# Fitting a Nanobody to a Mixed Greasy and Charged Surface

## The site and its chemical problem

The target is RNA polymerase II subunit A small phosphatase-like protein from Sphingobacterium, and the sequence shown may be just one domain of it. The binder is a nanobody, a single antibody domain that usually meets its target through three loops, CDR1, CDR2 and CDR3. Residues are numbered sequentially along each chain.

Target sequence: METLIVLDLDKTLLYAVQNKLERDEDFKMGSYFIYKRPYLDHFLTLLARDFKLAIWSSADDVYVKQLVERIKPAHITFEFVWGRSRTTKKRKSVTDDYYFVKRLSKIKQKGFKLERTLIIDDTAEKSMLNYGNAVQVAEFTGDPVDDELLQLSNYLQTLKDAENVRIIEKRFWRNG

Starting binder: EVQLVESGGGLVQAGGSLRLSCVASGITLGDRLIAWYRQPPGNERDWVATINLFSTLYADSVKGRFTVSRDNAKNTLYLQMNSLEPEDTATYYCWDTRSRIWGQGTLVTVSS

The site poses two problems at once. Part of it is greasy or aromatic: the target's P38, Y39, P144 and V145 offer surfaces that favor close, water-excluding contact. Around them lie charged groups, with K20 and R23 positive and E22, D24 and D147 negative. A binder has to cover the first set without burying the second set unpaired.

Every structure here, and the effect of every sequence change, is inferred from how a structure prediction model rates the interface; nothing was measured. For the starting binder, the model settles on no reliable placement, so its contacts can't be listed. Each variant below is built on the current lead, which at first is this starting binder.

## The CDR2 loop

What happens to predicted binding with F54T is that it goes down. F54 sits in the binder's CDR2, and the substitution trades a large aromatic ring for a small, polar side chain. Neither version has a dependable placement, so no contact accounts for the drop; the lost aromatic surface is a plausible reason. The starting binder remains the current lead.

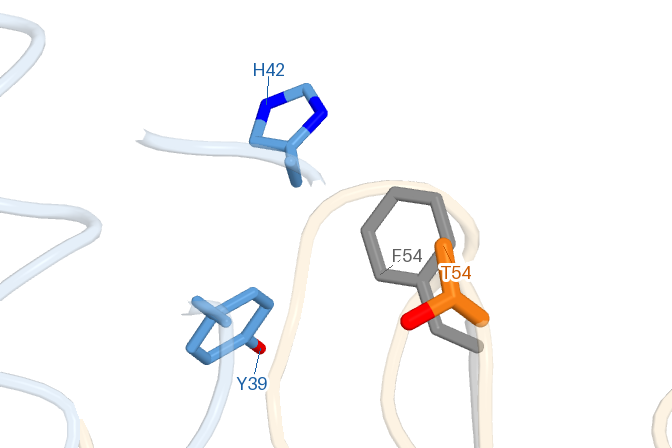
F54T in close-up, with the old side chain gray, the new one orange, and target residues Y39 and H42 blue. Only one of the repeated predictions is pictured each time, with dashes for its possible hydrogen bonds; the text follows the consensus of the predictions, so the two can differ.

For the binder in complex with the target, the L57P, Y58A variant is a predicted affinity-reducing change. Both residues are in CDR2, where a leucine becomes proline and a tyrosine becomes alanine. Side-chain bulk is lost at both positions, which may matter, but the placement is unreliable before and after, and the pair can't be separated. The lead is unchanged.

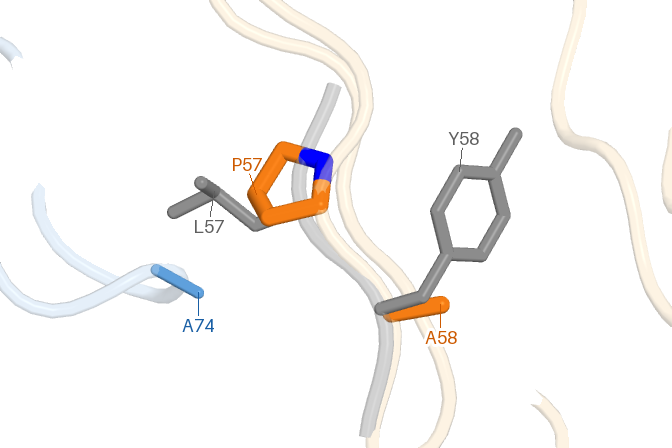
L57P and Y58A, with the earlier binder laid onto the new pose and target residue A74 drawn.

## CDR1 beside CDR2

Our model suggests that L33G together with F54H hinders recognition of the target. L33, in CDR1, loses its whole side chain, while F54 in CDR2 becomes histidine, a smaller and more polar ring. Without a trustworthy pose on either side, the contacts say nothing about which substitution matters. Neither is carried forward.

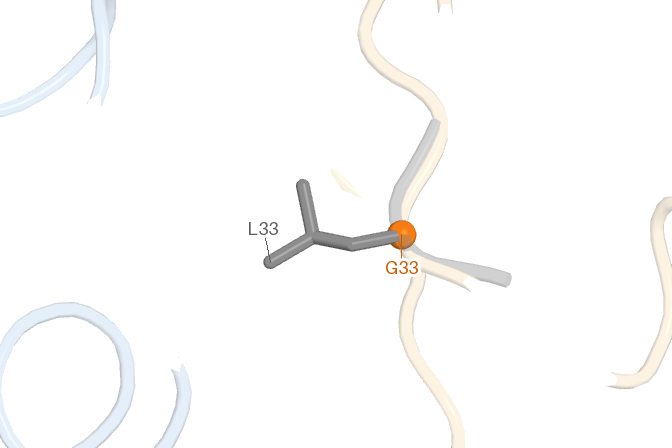
L33G from the L33G, F54H variant, with the earlier binder laid onto the new pose and no target residue close enough to be drawn.

With F54I, predicted binding weakens. Isoleucine keeps the greasy character of F54 but not its flat aromatic ring. Taken with F54T, this hints that greasiness alone is no full substitute for the ring in this starting background. That is an inference from chemistry, since again no reliable contacts can be compared. The lead stays as it was.

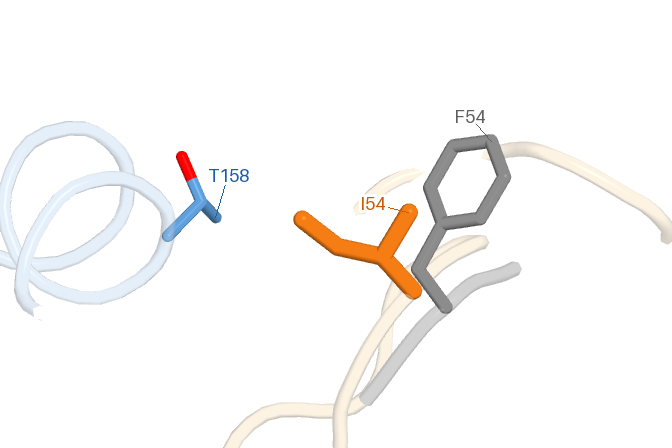
F54I, with the earlier binder laid onto the new pose and target residue T158 drawn.

The N52D variant — drop; predicted to bind the target worse. N52 is also in CDR2, and aspartate is nearly the same size as asparagine but carries a negative charge. With several acidic residues on the target's surface, the added charge may be unwelcome, though no dependable contact confirms it. N52 is kept.

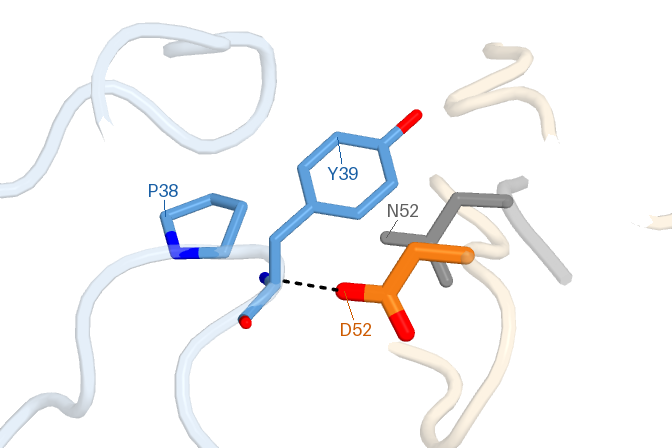
N52D in close-up, with target residues P38 and Y39 drawn.

What happens to predicted binding with L33A is that it goes down. The substitution trims the CDR1 leucine to a single methyl group, leaving much less greasy surface. That loss could contribute, but the model places neither version reliably, so the reason stays open. L33 remains in the lead.

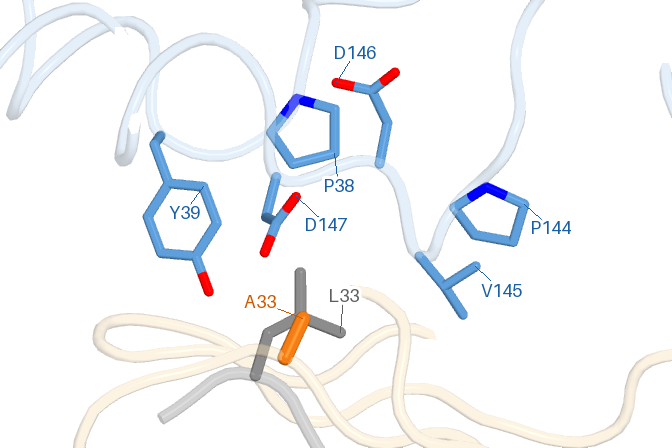
L33A in close-up, with target residues P38, Y39, P144, V145, D146 and D147 drawn.

For the binder in complex with the target, the S55L, S99R variant is a predicted affinity-reducing change. S55, in CDR2, goes from small and polar to greasy; S99, in CDR3, becomes long and positively charged. Both substitutions add bulk, which may be hard to accommodate, but nothing here tells their effects apart. Both serines stay.

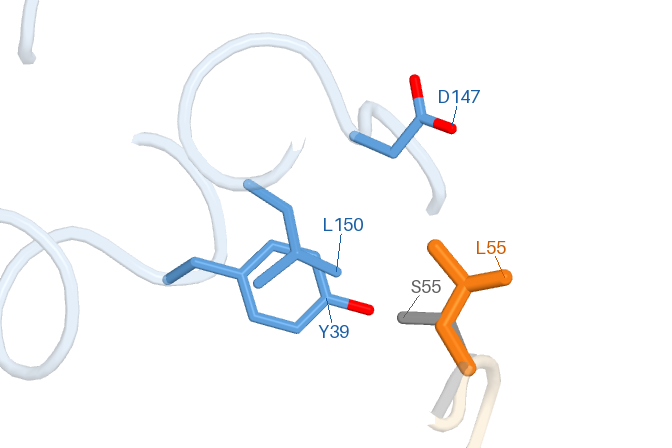
S55L from the S55L, S99R variant, with the earlier binder laid onto the new pose and target residues Y39, D147 and L150 drawn.

Our model suggests that L33F hinders recognition of the target. Here the CDR1 leucine gives way to a larger, aromatic side chain. Extra size may be a poor fit, yet trimming the same residue to alanine is also predicted to hurt, so size alone doesn't settle the matter. With no reliable contacts to consult, the lead keeps L33.

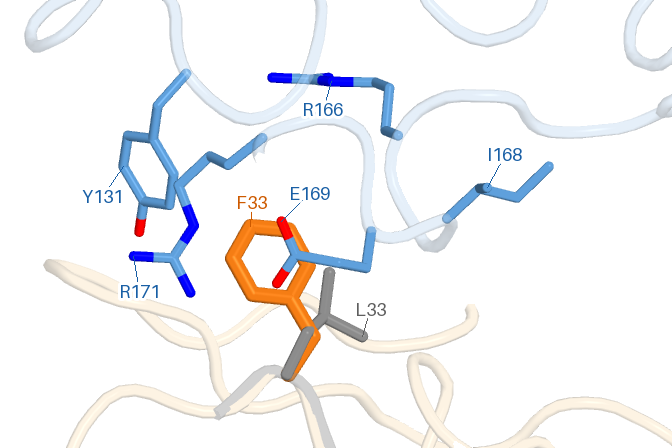
L33F, with the earlier binder laid onto the new pose and target residues Y131, R166, I168, E169 and R171 drawn.

## The loops around Y39 and V145

With L53P, predicted binding improves. The substitution is in CDR2, next to F54, and replaces a flexible greasy side chain with a compact ring. The binder now has a placement clear enough to describe, in which P53 makes only a light contact with the target's Y39. So slight a touch doesn't explain the gain. L53P is carried forward, and the new lead has P53.

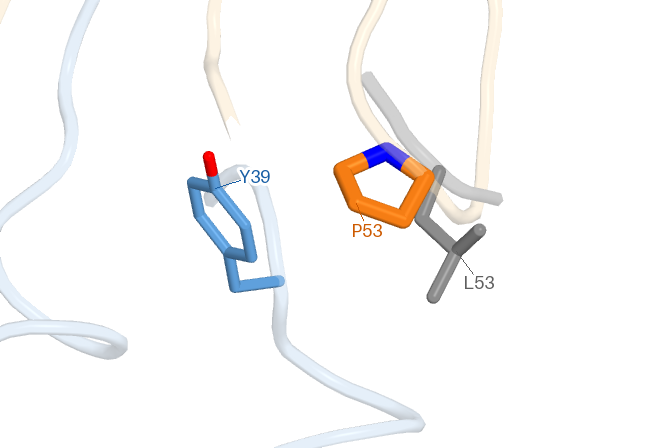
L53P in close-up, with target residue Y39 drawn.

The L33V variant — drop; predicted to bind the target much worse. In the current lead, the binder's L33 rests against the target's Y39 and V145. Valine is also greasy but shorter, and with it the model loses its reliable placement, so there are no new contacts to compare. Shorter reach toward those two residues is a possible cause. L33 stays.

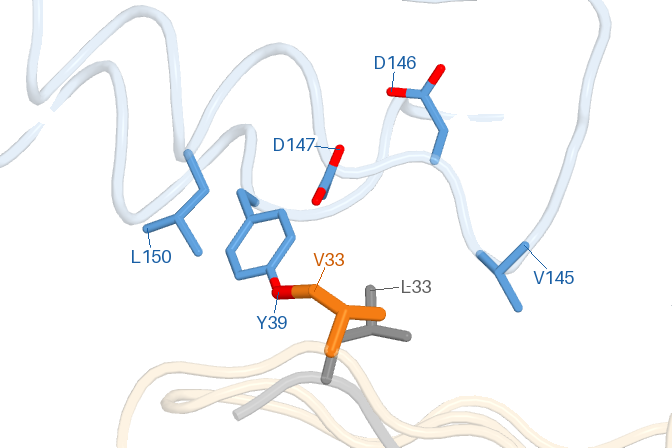
L33V in close-up, with target residues Y39, V145, D146, D147 and L150 drawn.

What happens to predicted binding with L33G is that it goes up, and by a large margin. The leucine's contact with Y39 and V145 shrinks to a light touch on Y39 by G33. Meanwhile, two other binder residues, T50 in CDR2 and T97 in CDR3, now lie against V145, while T97 gives up its contact with D147. Removing the side chain entirely may make room for these neighbors. The earlier variant with this same substitution also carried F54H and lacked P53, so it isn't a direct contradiction. The lead now has G33 and P53.

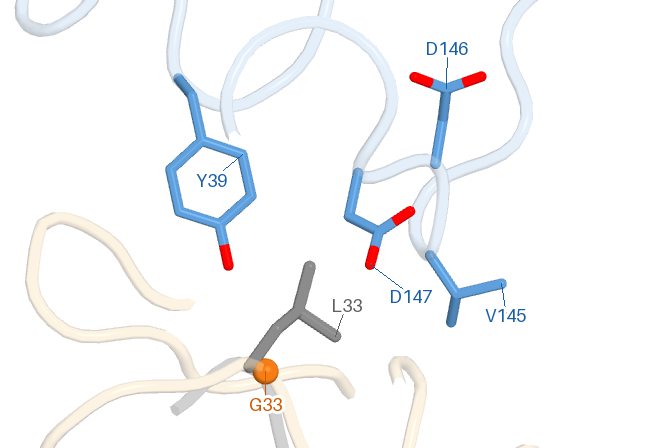
L33G in close-up, with target residues Y39, V145, D146 and D147 drawn.

For the binder in complex with the target, the G33W, L57F variant is a strongly affinity-reducing change, by prediction. In the lead, G33 lightly touches Y39, and L57 in CDR2 sits against P144. Both substitutions introduce large aromatic side chains, and the model no longer finds a reliable placement. Crowding is a reasonable guess, but the two weren't tested apart. G33 and L57 are retained.

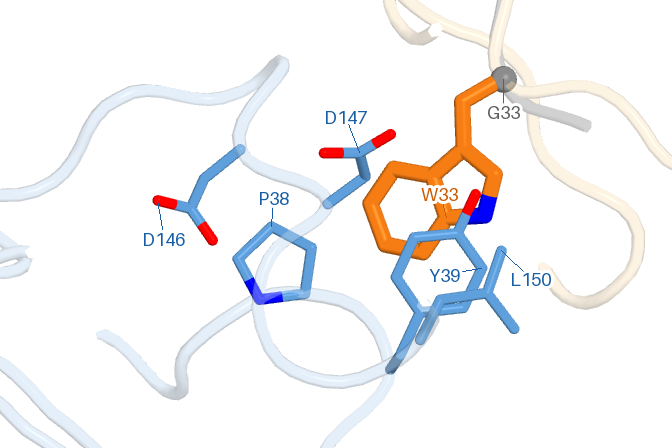
G33W from the G33W, L57F variant, laid onto the earlier design's pose, with target residues P38, Y39, D146, D147 and L150 drawn.

## The edges of CDR1 and CDR2

Our model suggests that R32K does not affect recognition of the target. R32 is in CDR1 and has a slight contact with Y39; lysine keeps both the positive charge and that slight contact. The like-for-like chemistry fits the flat result. With nothing gained, the lead keeps R32.

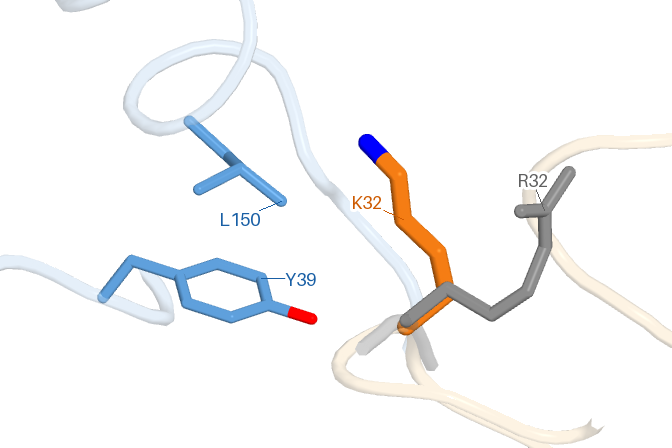
R32K in close-up, with target residues Y39 and L150 drawn.

With Y58F, predicted binding holds steady. This CDR2 substitution removes only a hydroxyl group from the ring, and the light contact with the target's R23 is the same before and after. The hydroxyl therefore appears to contribute little here. Y58 stays in the lead.

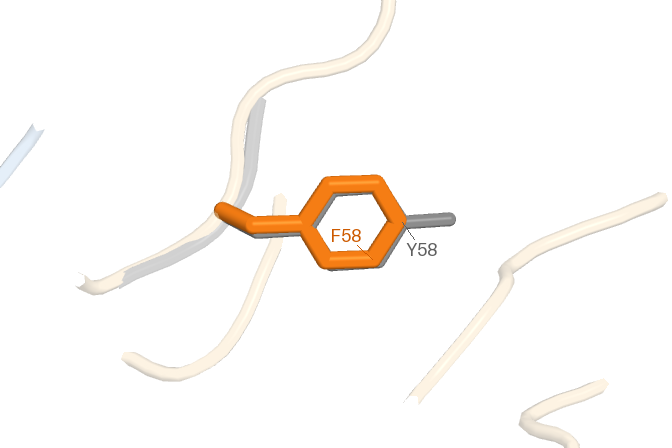
Y58F in close-up, with no target residue near enough to be drawn.

The F54D, A59I variant — no gain, no loss, by prediction. In the lead, F54 packs against Y39 and H42. D54 instead contacts Y39 and D41, and its side chain hydrogen-bonds to the backbone of D41 and H42, though its negative charge lies near that of D41. A59 and I59 both touch E22 only lightly. Elsewhere, P53 gains a packing contact with Y39, while T50 loses V145 and D60 loses a hydrogen bond to the backbone of R23. These gains and losses may roughly cancel. Neither substitution is kept.

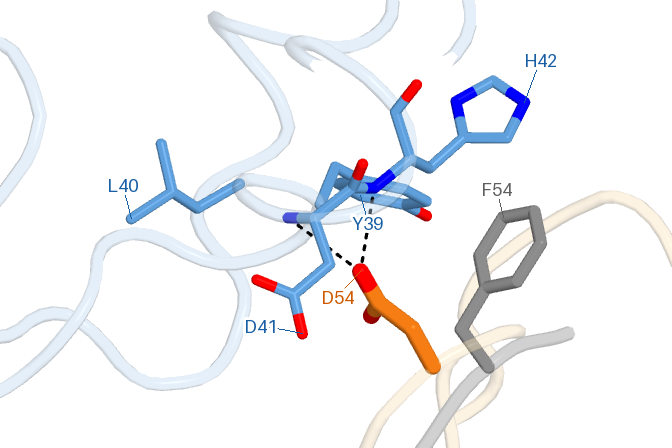
F54D from the F54D, A59I variant, with target residues Y39, L40, D41 and H42 drawn.

## CDR3 over V145

What happens to predicted binding with T97P plus R100K is that it goes up. T97 and its replacement P97 both pack against V145, and proline's less polar side chain may suit that greasy neighbor better. Neither R100 nor K100 keeps a steady contact with the target, and both are positively charged. The contacts point toward position 97, but the substitutions weren't separated, so the credit remains shared. Both enter the lead.

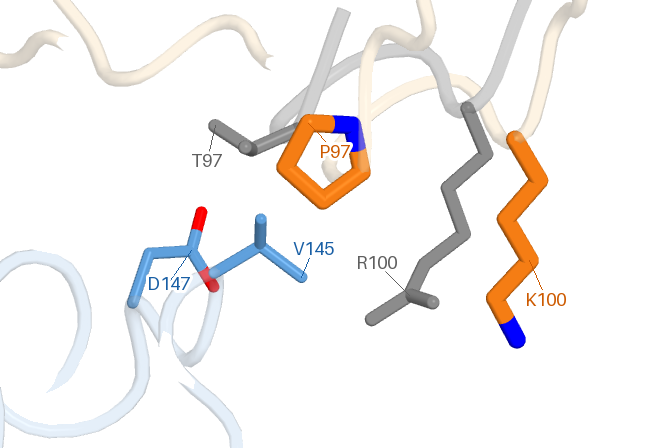
T97P and R100K in close-up, with target residues V145 and D147 drawn.

## The assembled interface

This last lead is the best design overall, carrying L33G, L53P, T97P and R100K, and it is predicted to be far better than the starting binder.

Final binder: EVQLVESGGGLVQAGGSLRLSCVASGITLGDRGIAWYRQPPGNERDWVATINPFSTLYADSVKGRFTVSRDNAKNTLYLQMNSLEPEDTATYYCWDPRSKIWGQGTLVTVSS

The model now places it with confidence. N52 and F54 pack against Y39, with F54 also reaching H42, and the backbone of G33 hydrogen-bonds to Y39. T50 and P97 cover V145, while L57 and W47 lie against P144, W47 also meeting R23. Around this greasy center, D60 pairs with K20, K63 with D24, and R98 with D147.

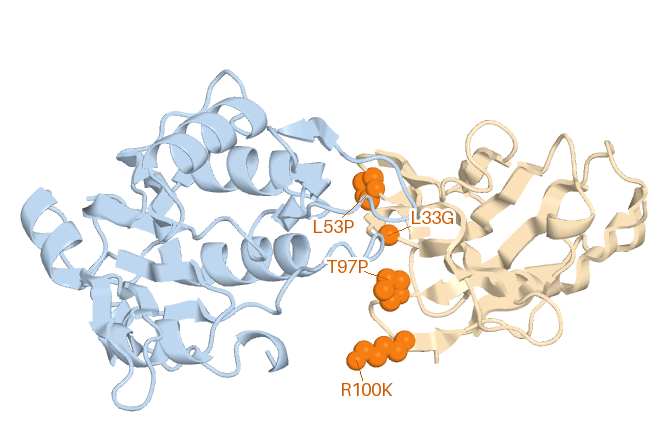
The whole final complex, with the target pale blue, the binder pale orange, and the side chains that differ from the start shown as orange spheres.

## What this target wants from a binder

The predictions favor a greasy and aromatic center framed by matched charges. Against Y39 and H42, F54 is the safest choice: threonine and isoleucine are predicted to be worse in the starting background, and histidine fares no better alongside L33G. Aspartate is tolerated in the later background, but only as seen together with A59I. N52 is best left uncharged.

Position 33 calls for no side chain at all once P53 is in place. There, glycine is strongly favored over leucine, valine is strongly disfavored, and tryptophan fails in company with L57F. Alanine and phenylalanine also look poor, though they were tried only before L53P. The benefit of glycine should therefore not be assumed in another background.

V145 favors compact neighbors, T50 and P97, although the gain that came with P97 is shared with R100K. P144 suits the greasy L57; the variants that change it are both predicted to be worse, but each also changes another residue. At the rim, the model favors a negative side chain facing K20, as D60 provides, and positive ones facing D24 and D147, as K63 and R98 do. These three were never varied, so their value is read from contacts alone. R32 and Y58 tolerate close relatives.

What to avoid, on these predictions, is bulk at position 33, a negative charge at position 52, and the loss of F54's ring without new polar contacts to replace it.